Biochemist: A phenylalanine on one of the target's helices sits among several binder side chains at this site. The target is a bacterial protein containing a beta-ketoacyl synthase-like N-terminal domain, and the design is a 66-residue minibinder.

Target: MDGQFSLLGWSAFAAGLESPDDWLAWARQPTLPDGLATPALAEMPAMQRRRLEPLGRMALQVAWRCQPEAAPGLPMVFASRHGDVARTYEMLAGLARGEPLSPTHFGLSTHNAIAAQYSIARGLTDNYLAVSGGVESPEAAVTEALALLADGAPEVLVVLYDGPTPEPYAEYRDEPEAAWAWAWRIGAPCDDAPRLSLGPCAGAPAAAATPLPHGLDVLRFALAGEGTLVSPSGTRGWRRHA

Starting binder: MRRRRYEFFYPGFYERFLNPLLKAILRENPLTPRQRRQAIRLIRFIIFFSIYPEYAPYYPEALRGF

Here is the predicted structure of the unmutated complex.
């Protein structure tokens, strides 16, 4: 059974792509973002902001733009294949070099750390989830968000992010890599916002003209797609409705 | 004051990312047996505190001995 929702608001960030108009143009002619840019994140107090790696700044920037006013009772789902990969890599590599482990650095390196920092910085006390579904992290996140809507949440903030894996991981890569983040506010289907669904599907993923990480392909589909976007496993499908 | 609700973190993060990353690092950086035990324990702590963030105040004590 398909889960329908409306996309009530969205924001995205990657190198060279920041404004809604940038992303709408990008969705019509997608390119793989190249390089790393650090968004200003001026909404966040500077002392808290300085603790973030660039990927975390991207995730929080899109979350903040998607949710300009804090809303009590709004659940959140943060999802990422790899979490804050730069912190995780440096911690493991430092250990291999015999370097001491920093407890403060460790606390910022857990998969949920980016979500926790957003929650703290916004003064939020509501529930949040941090998930990884591998290449299907967008599907995992929206599945959780749909369950929260079904449980009575009026809206859910969904944040997706990932960055390039370090070179030692290269043999395990199974998609193109870039640094990117997006956030969606989703709610019950309504007439004044785009309607999408995610549900069971049997099929082969279509070859894209430009290879993208799956999280960006889901964004492209939400902004400008037609028909069905079949998930990488071939078992789930995204659809847009009129 | 309020408890943060459950954070979900499935086993694929360990099997598909952390463990392969550690293996790749180990190929390029041979570890002493002590360093190897520390790396395995670090990965287990990353997973544990990602699943149970309410225990975050105890991670400095848990990291003693690294």
């Amino acid at each position: 059974m398909d889960g329908q929702f409306s996309l009530l608001g969205w924001s995205a960030f990657a190198a060279g792509l920041e404004s809604p108009d940038d992303w709408l143009a990008w969705a019509r002619q997608p390119t793989l973002p190249d390089g790393l840019a650090t968004p200003a994140l001026a909404e966040m107090p500077a002392m808290q902001r300085r603790r973030l790696e660039p990927l975390g700044r991207m995730a929080l920037q899109v979350a903040w733009r998607c949710q300009p006013e804090a809303a009590p009772g709004l659940p959140m789902v943060f999802a990422s294949r790899h979490g804050d990969v730069a912190r995780t890599y440096e911690m493991l590599a430092g250990l291999a070099r015999g370097e001491p482990l920093s407890p403060t650095h460790f606390g910022l390196s857990t998969h949920n750390a980016i979500a926790a920092q957003y929650s703290i910085a916004r003064g939020l006390t509501d529930n949040y989830l941090a998930v990884s579904g591998g290449v299907e992290s967008p599907e995992a996140a929206v599945t959780e968000a749909l369950a929260l809507l079904a449980d009575g949440a009026p809206e859910v903030l969904v944040v997706l992010y990932d960055g390039p894996t370090p070179e030692p991981y290269a043999e395990y890569r199974d998609e193109p890599e870039a640094a990117w983040a997006w956030a969606w506010r989703i709610g019950a289907p309504c007439d004044d916002a785009p309607r999408l669904s995610l549900g069971p599907c049997a099929g082969a993923p279509a070859a894209a003209a430009t290879p993208l990480p799956h999280g960006l392909d889901v964004l492209r589909f939400a902004l400008a797609g037609e028909g069905t976007l079949v998930s990488p496993s071939g078992t789930r499908g995204w659809r847009r409705h009129a | 004051m309020r408890r943060r609700r459950y954070e979900f973190f499935y086993p694929g993060f360990y099997e598909r990312f952390l463990n392969p990353l550690l293996k790749a690092i180990l190929r390029e950086n041979p570890l002493t047996p002590r360093q190897r035990r520390q790396a395995i324990r670090l990965i287990r702590f990353i997973i544990f505190f990602s699943i149970y963030p309410e225990y975050a105040p105890y991670y400095p004590e848990a990291l003693r001995g690294f």

Structural biologist: That residue is the target's Phe106. All structures and binding effects here are computed predictions, and none is measured.

Biochemist: What does Glu7Asp do in the binder's strand?

Structural biologist: Predicted binding is about the same. Glu7 hydrogen-bonds to the target's Asn112 and Tyr128, whereas the shorter aspartate only grazes Ala130 and Val131. Those bonds seem dispensable, and the starting design remains the current lead.

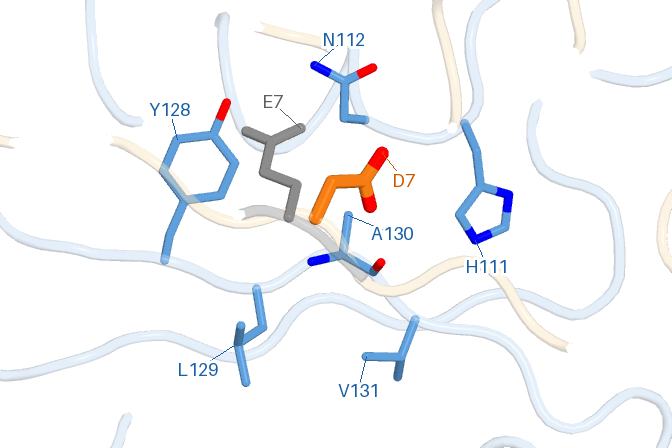
Glu7Asp, with the old side chain gray, the new one orange, and target residues including Asn112 and Tyr128 blue. Each close-up shows one of several predicted models, with close polar atoms joined by dashes; some don't hold up in repeat predictions, and the text doesn't count them.

Biochemist: And Phe45Arg, in the second helix?

Structural biologist: The modelled interface holds level. Either side chain rests against the target's Phe106, so arginine's hydrocarbon stem may substitute for the ring. The swap is not kept.

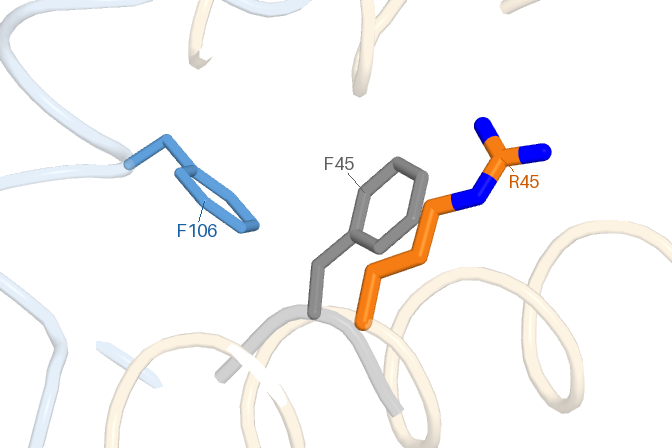
Phe45Arg beside the target's Phe106.

Biochemist: What about Arg5Tyr, in the loop before the strand?

Structural biologist: It ranks alongside the current lead, which stays. Arg5 only brushes the target's Asn127 and Tyr128, and this candidate's pose is too uncertain to say what tyrosine touches.

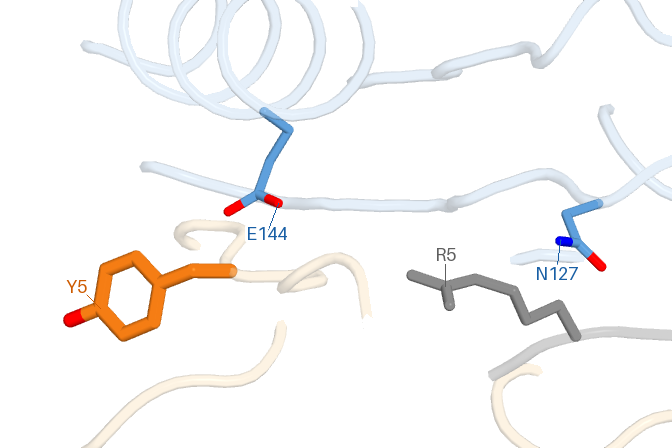
Arg5Tyr laid onto the earlier design's pose, with the target's Asn127 and Glu144.

Biochemist: How does Arg16Tyr fare in the first helix?

Structural biologist: Predicted binding hardly moves, and arginine stays. It makes a backbone hydrogen bond with the target's Tyr169, but the candidate cannot be placed reliably, so that bond's fate is unknown.

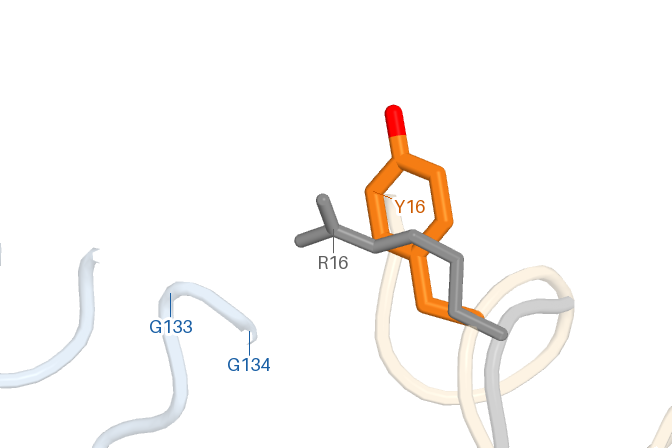
Arg16Tyr with the target's Gly133 and Gly134.

Biochemist: And Tyr59Gln, in the third helix?

Structural biologist: It is neither a better nor a poorer predicted binder, and is set aside. Tyr59 hydrogen-bonds to the backbone of the target's Pro103 and lies against Pro103, Phe106 and Gly107. Glutamine retains only the Phe106 contact, suggesting that the rest adds little.

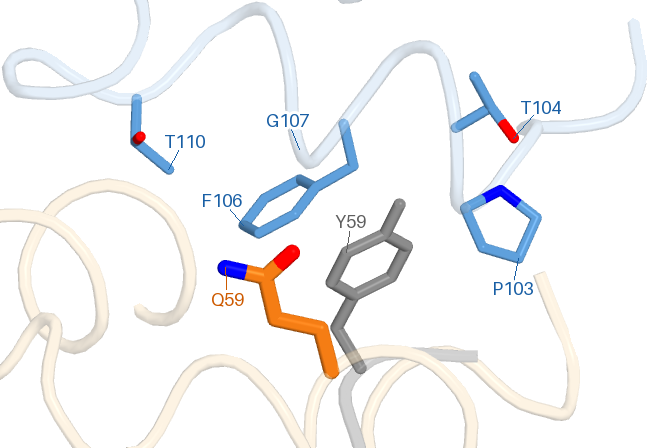
Tyr59Gln with target residues including Pro103, Phe106 and Gly107.

Biochemist: What comes of Ile25Phe, in the first helix?

Structural biologist: The modelled interface improves greatly. Isoleucine meets the target's Tyr89 and Leu92, and phenylalanine keeps both while reaching Ala93 and Ala96. The larger ring probably covers this nonpolar helix face more fully, although the binder's Leu21 and Asn29 lose contacts there. This candidate becomes the current lead.

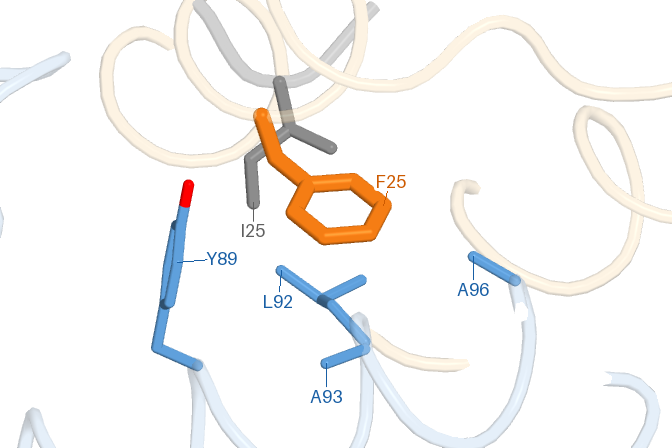
Ile25Phe with the target's Tyr89, Leu92, Ala93 and Ala96.

Biochemist: What about Gln35Phe, in the second helix?

Structural biologist: That is a far poorer predicted binder, so it is dropped. In the current lead, Gln35 hydrogen-bonds to the backbone of the target's Leu95 and Ala96. Phenylalanine touches both residues but has no amide to make those bonds, which likely explains the loss.

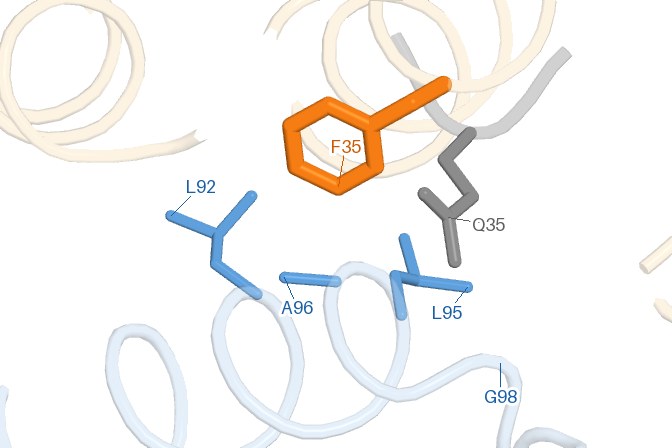
Gln35Phe with target residues including Leu95 and Ala96.

Biochemist: And Leu42Val with Phe49His, in the same helix?

Structural biologist: The modelled interface deteriorates sharply, and neither is kept. Leu42 nestles among the target's Met91, Leu92, Leu95, Leu101 and Phe106, while the binder's Phe49 also meets Phe106. A shorter side chain and a more polar ring could each cover this greasy patch less well, but there is no dependable pose, and their effects cannot be separated.

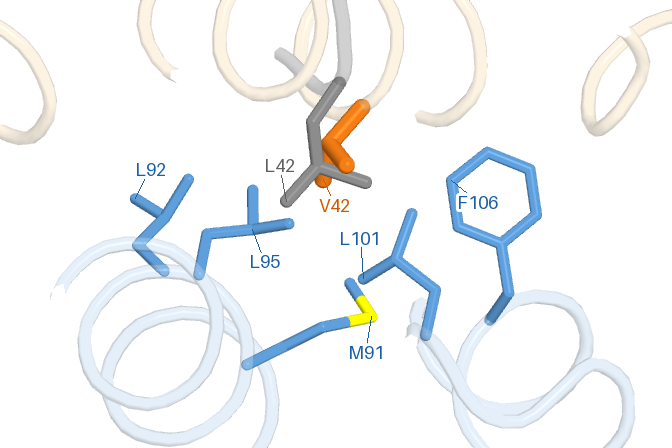
Leu42Val with the target's Met91, Leu92, Leu95, Leu101 and Phe106.

Biochemist: How about Leu42Phe, paired with Leu63Tyr in the third helix?

Structural biologist: The pair gives a poorer predicted binder, so both leucines stay. Phe42 keeps leucine's partners and adds the target's Thr88, and Tyr63 still meets the target's Pro103 and Phe106. However, the binder's Tyr59 loses touch with the target's Phe106 and Gly107. Crowding by either new ring is plausible.

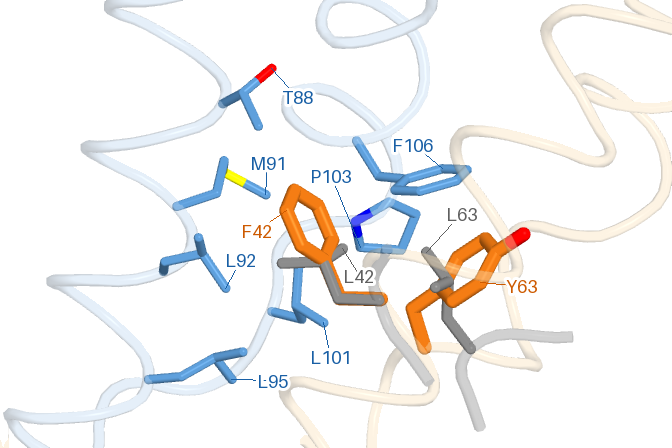
Leu42Phe and Leu63Tyr with target residues including Thr88, Pro103 and Phe106.

Biochemist: What of Tyr6Arg in the strand, with Ala24Phe in the first helix?

Structural biologist: The modelled interface deteriorates, and the current lead stands. Tyr6 lies against the target's Leu129 and Glu144, whereas arginine only skims Asn112 and Ala130. Phe24 touches the target's Pro168, just as alanine does. Lost strand packing may be the cost, though either swap could contribute.

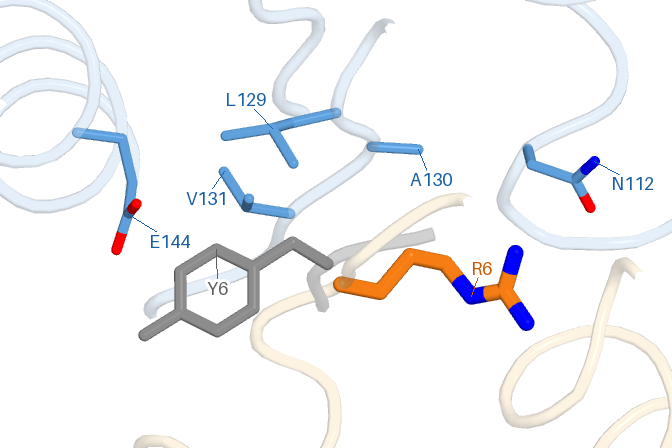
Tyr6Arg with target residues including Asn112, Leu129 and Glu144.

Biochemist: And Phe17Ala in the first helix, with Ala39Tyr in the second?

Structural biologist: This candidate is a much poorer predicted binder and goes no further. Alanine removes a ring that contacts the target's His82, Val85 and Tyr169, while tyrosine adds bulk where Ala39 just reaches the target's Leu92 and Leu95. Either might hurt, and the pose is too doubtful to tell how.

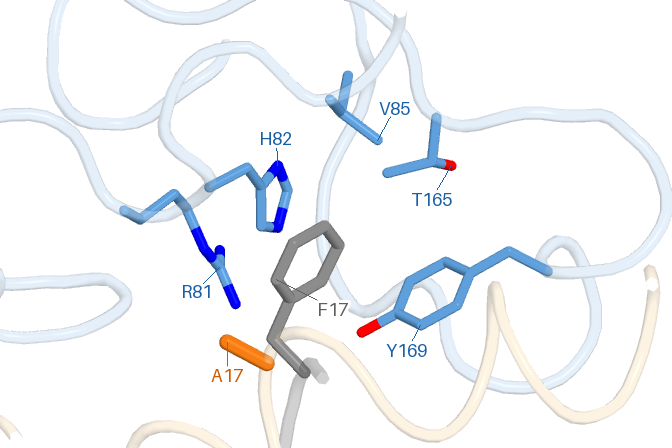
Phe17Ala laid onto the earlier design's pose, with target residues including His82, Val85 and Tyr169.

Biochemist: What does Leu63Asp do?

Structural biologist: It makes a poorer predicted binder, so leucine stays. Leu63 leans on the target's Pro103 and Phe106, while aspartate finds no lasting contact. A short, charged side chain probably suits that nonpolar surface badly.

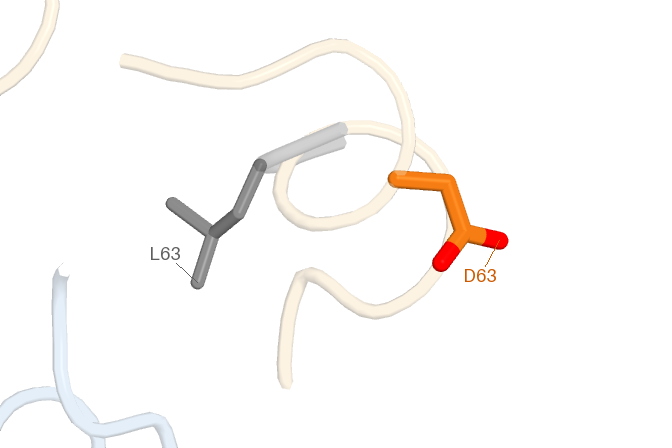
Leu63Asp, with the old binder laid onto the new pose.

Biochemist: And Ala39Trp by itself?

Structural biologist: The modelled interface deteriorates severely, and the swap is discarded. Alanine's light touch on the target's Leu92 and Leu95 may mark a gap too narrow for a ring. That also fits the candidate carrying Ala39Tyr, though neither has a trustworthy pose.

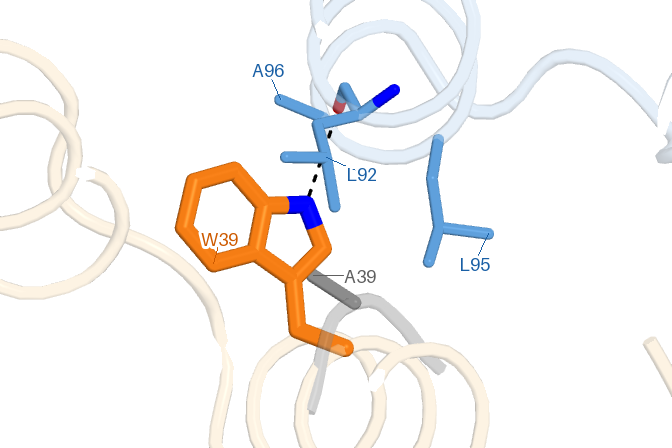
Ala39Trp with the target's Leu92, Leu95 and Ala96.

Biochemist: What happens with Pro20Arg, in the first helix?

Structural biologist: It is a far better predicted binder and becomes the current lead, retaining Phe25. Both proline and arginine contact the target's Tyr169 and Tyr172, so the local partners don't explain the gain. Replacing proline may steady the helix, and arginine can lie favorably against aromatic rings. Contacts also shift elsewhere, including a new backbone hydrogen bond between the binder's Arg5 and the target's Tyr128.

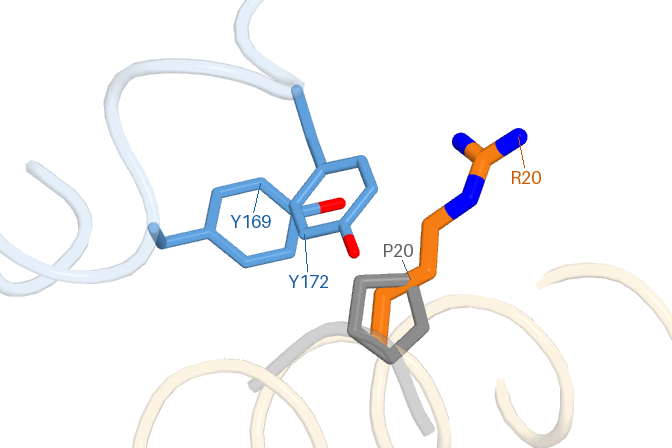
Pro20Arg with the target's Tyr169 and Tyr172.

Biochemist: How about Phe25Asp together with Phe45His?

Structural biologist: The modelled interface deteriorates greatly, so neither carries forward. Asp25 gives up the ring's contacts with the target's Tyr89, Leu92, Ala93 and Ala96, while His45 still meets the target's Phe106. Since position 45 tolerates arginine, the aspartate is the likelier cause, though it is not tested alone.

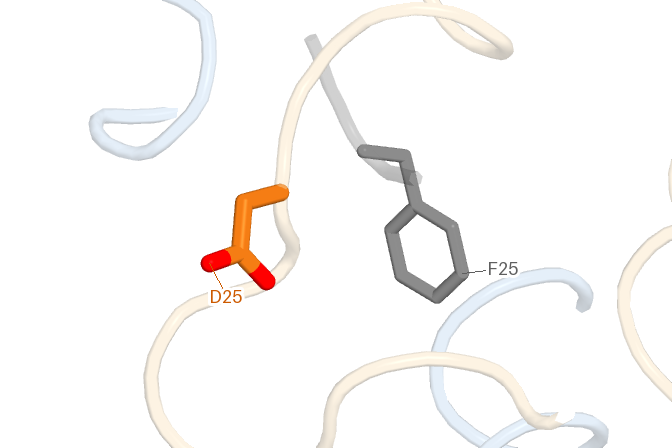
Phe25Asp, with the old binder laid onto the new pose.

Biochemist: And Asn29Thr, in the loop after the first helix, with Tyr59Ile?

Structural biologist: Together they give a better predicted binder, now the current lead. Position 29 stays peripheral, grazing the target's Ala96 instead of Tyr89. Ile59 keeps the target's Pro103 and Phe106 but loses Gly107 and the hydrogen bond, and the binder's Ile46 gains contact with the target's Met91. Nonpolar packing may be snugger, but neither swap can take the credit alone.

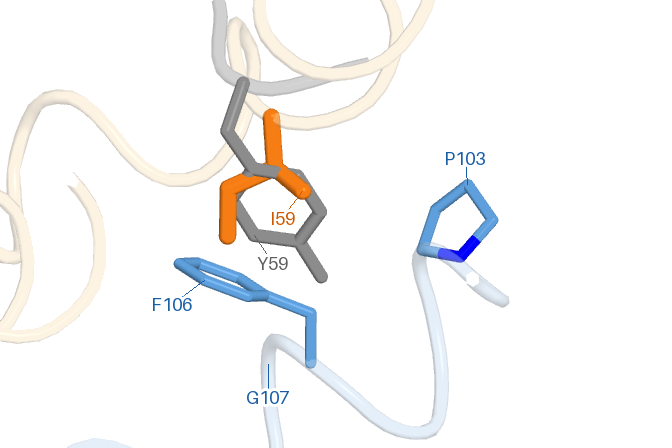
Tyr59Ile with the target's Pro103, Phe106 and Gly107.

Biochemist: What does Glu7Trp do in the strand?

Structural biologist: Predicted binding is essentially unchanged, so glutamate stays. In the current lead, its backbone pairs with the target's Tyr128 and Ala130. Tryptophan keeps the Ala130 bond and rests on the target's Leu129. As with aspartate, the side chain here seems to matter little.

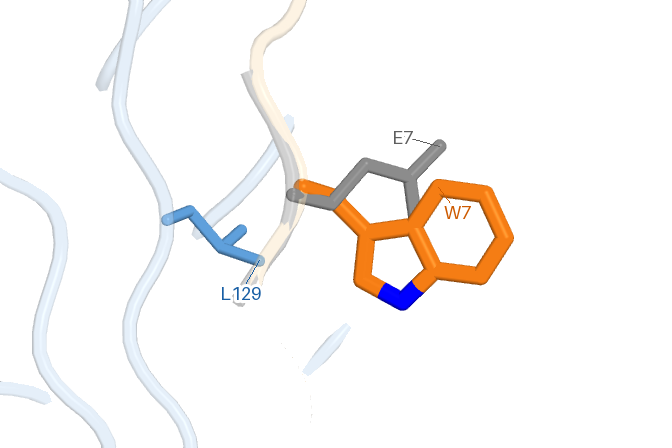
Glu7Trp beside the target's Leu129.

Biochemist: Which design ranks highest overall?

Structural biologist: The one carrying Pro20Arg, Ile25Phe, Asn29Thr and Tyr59Ile. It is a far better predicted binder than the start, with a confidently modelled interface.

Final binder: MRRRRYEFFYPGFYERFLNRLLKAFLRETPLTPRQRRQAIRLIRFIIFFSIYPEYAPYIPEALRGF

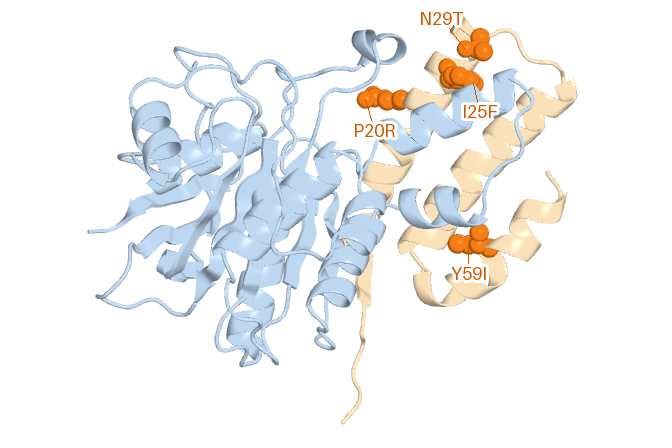
The whole final complex, with the target pale blue, the binder pale orange, and side chains that differ from the start as orange spheres.

Biochemist: So what does this target want from a binder?

Structural biologist: The predictions favor well-fitted nonpolar cover of the target's surface from Tyr89 to Phe106. On the binder, that means phenylalanine at 25, leucines at 42 and 63, and isoleucine at 59 in company with Thr29. They also favor glutamine at 35 to bond with the target's backbone, a small residue at 39, and arginine at 20 against the target's Tyr169 and Tyr172.

The binder's Tyr6, Phe17 and Phe49 add aromatic contacts, though their individual worth is untested. Its strand pairs with the target's backbone, and positions 7 and 45 tolerate the single swaps tried. The predictions argue against large rings at 35 or 39 and aspartate at 63. Less certainly, since these come in paired swaps, they also disfavor aspartate at 25 and resizing Leu42.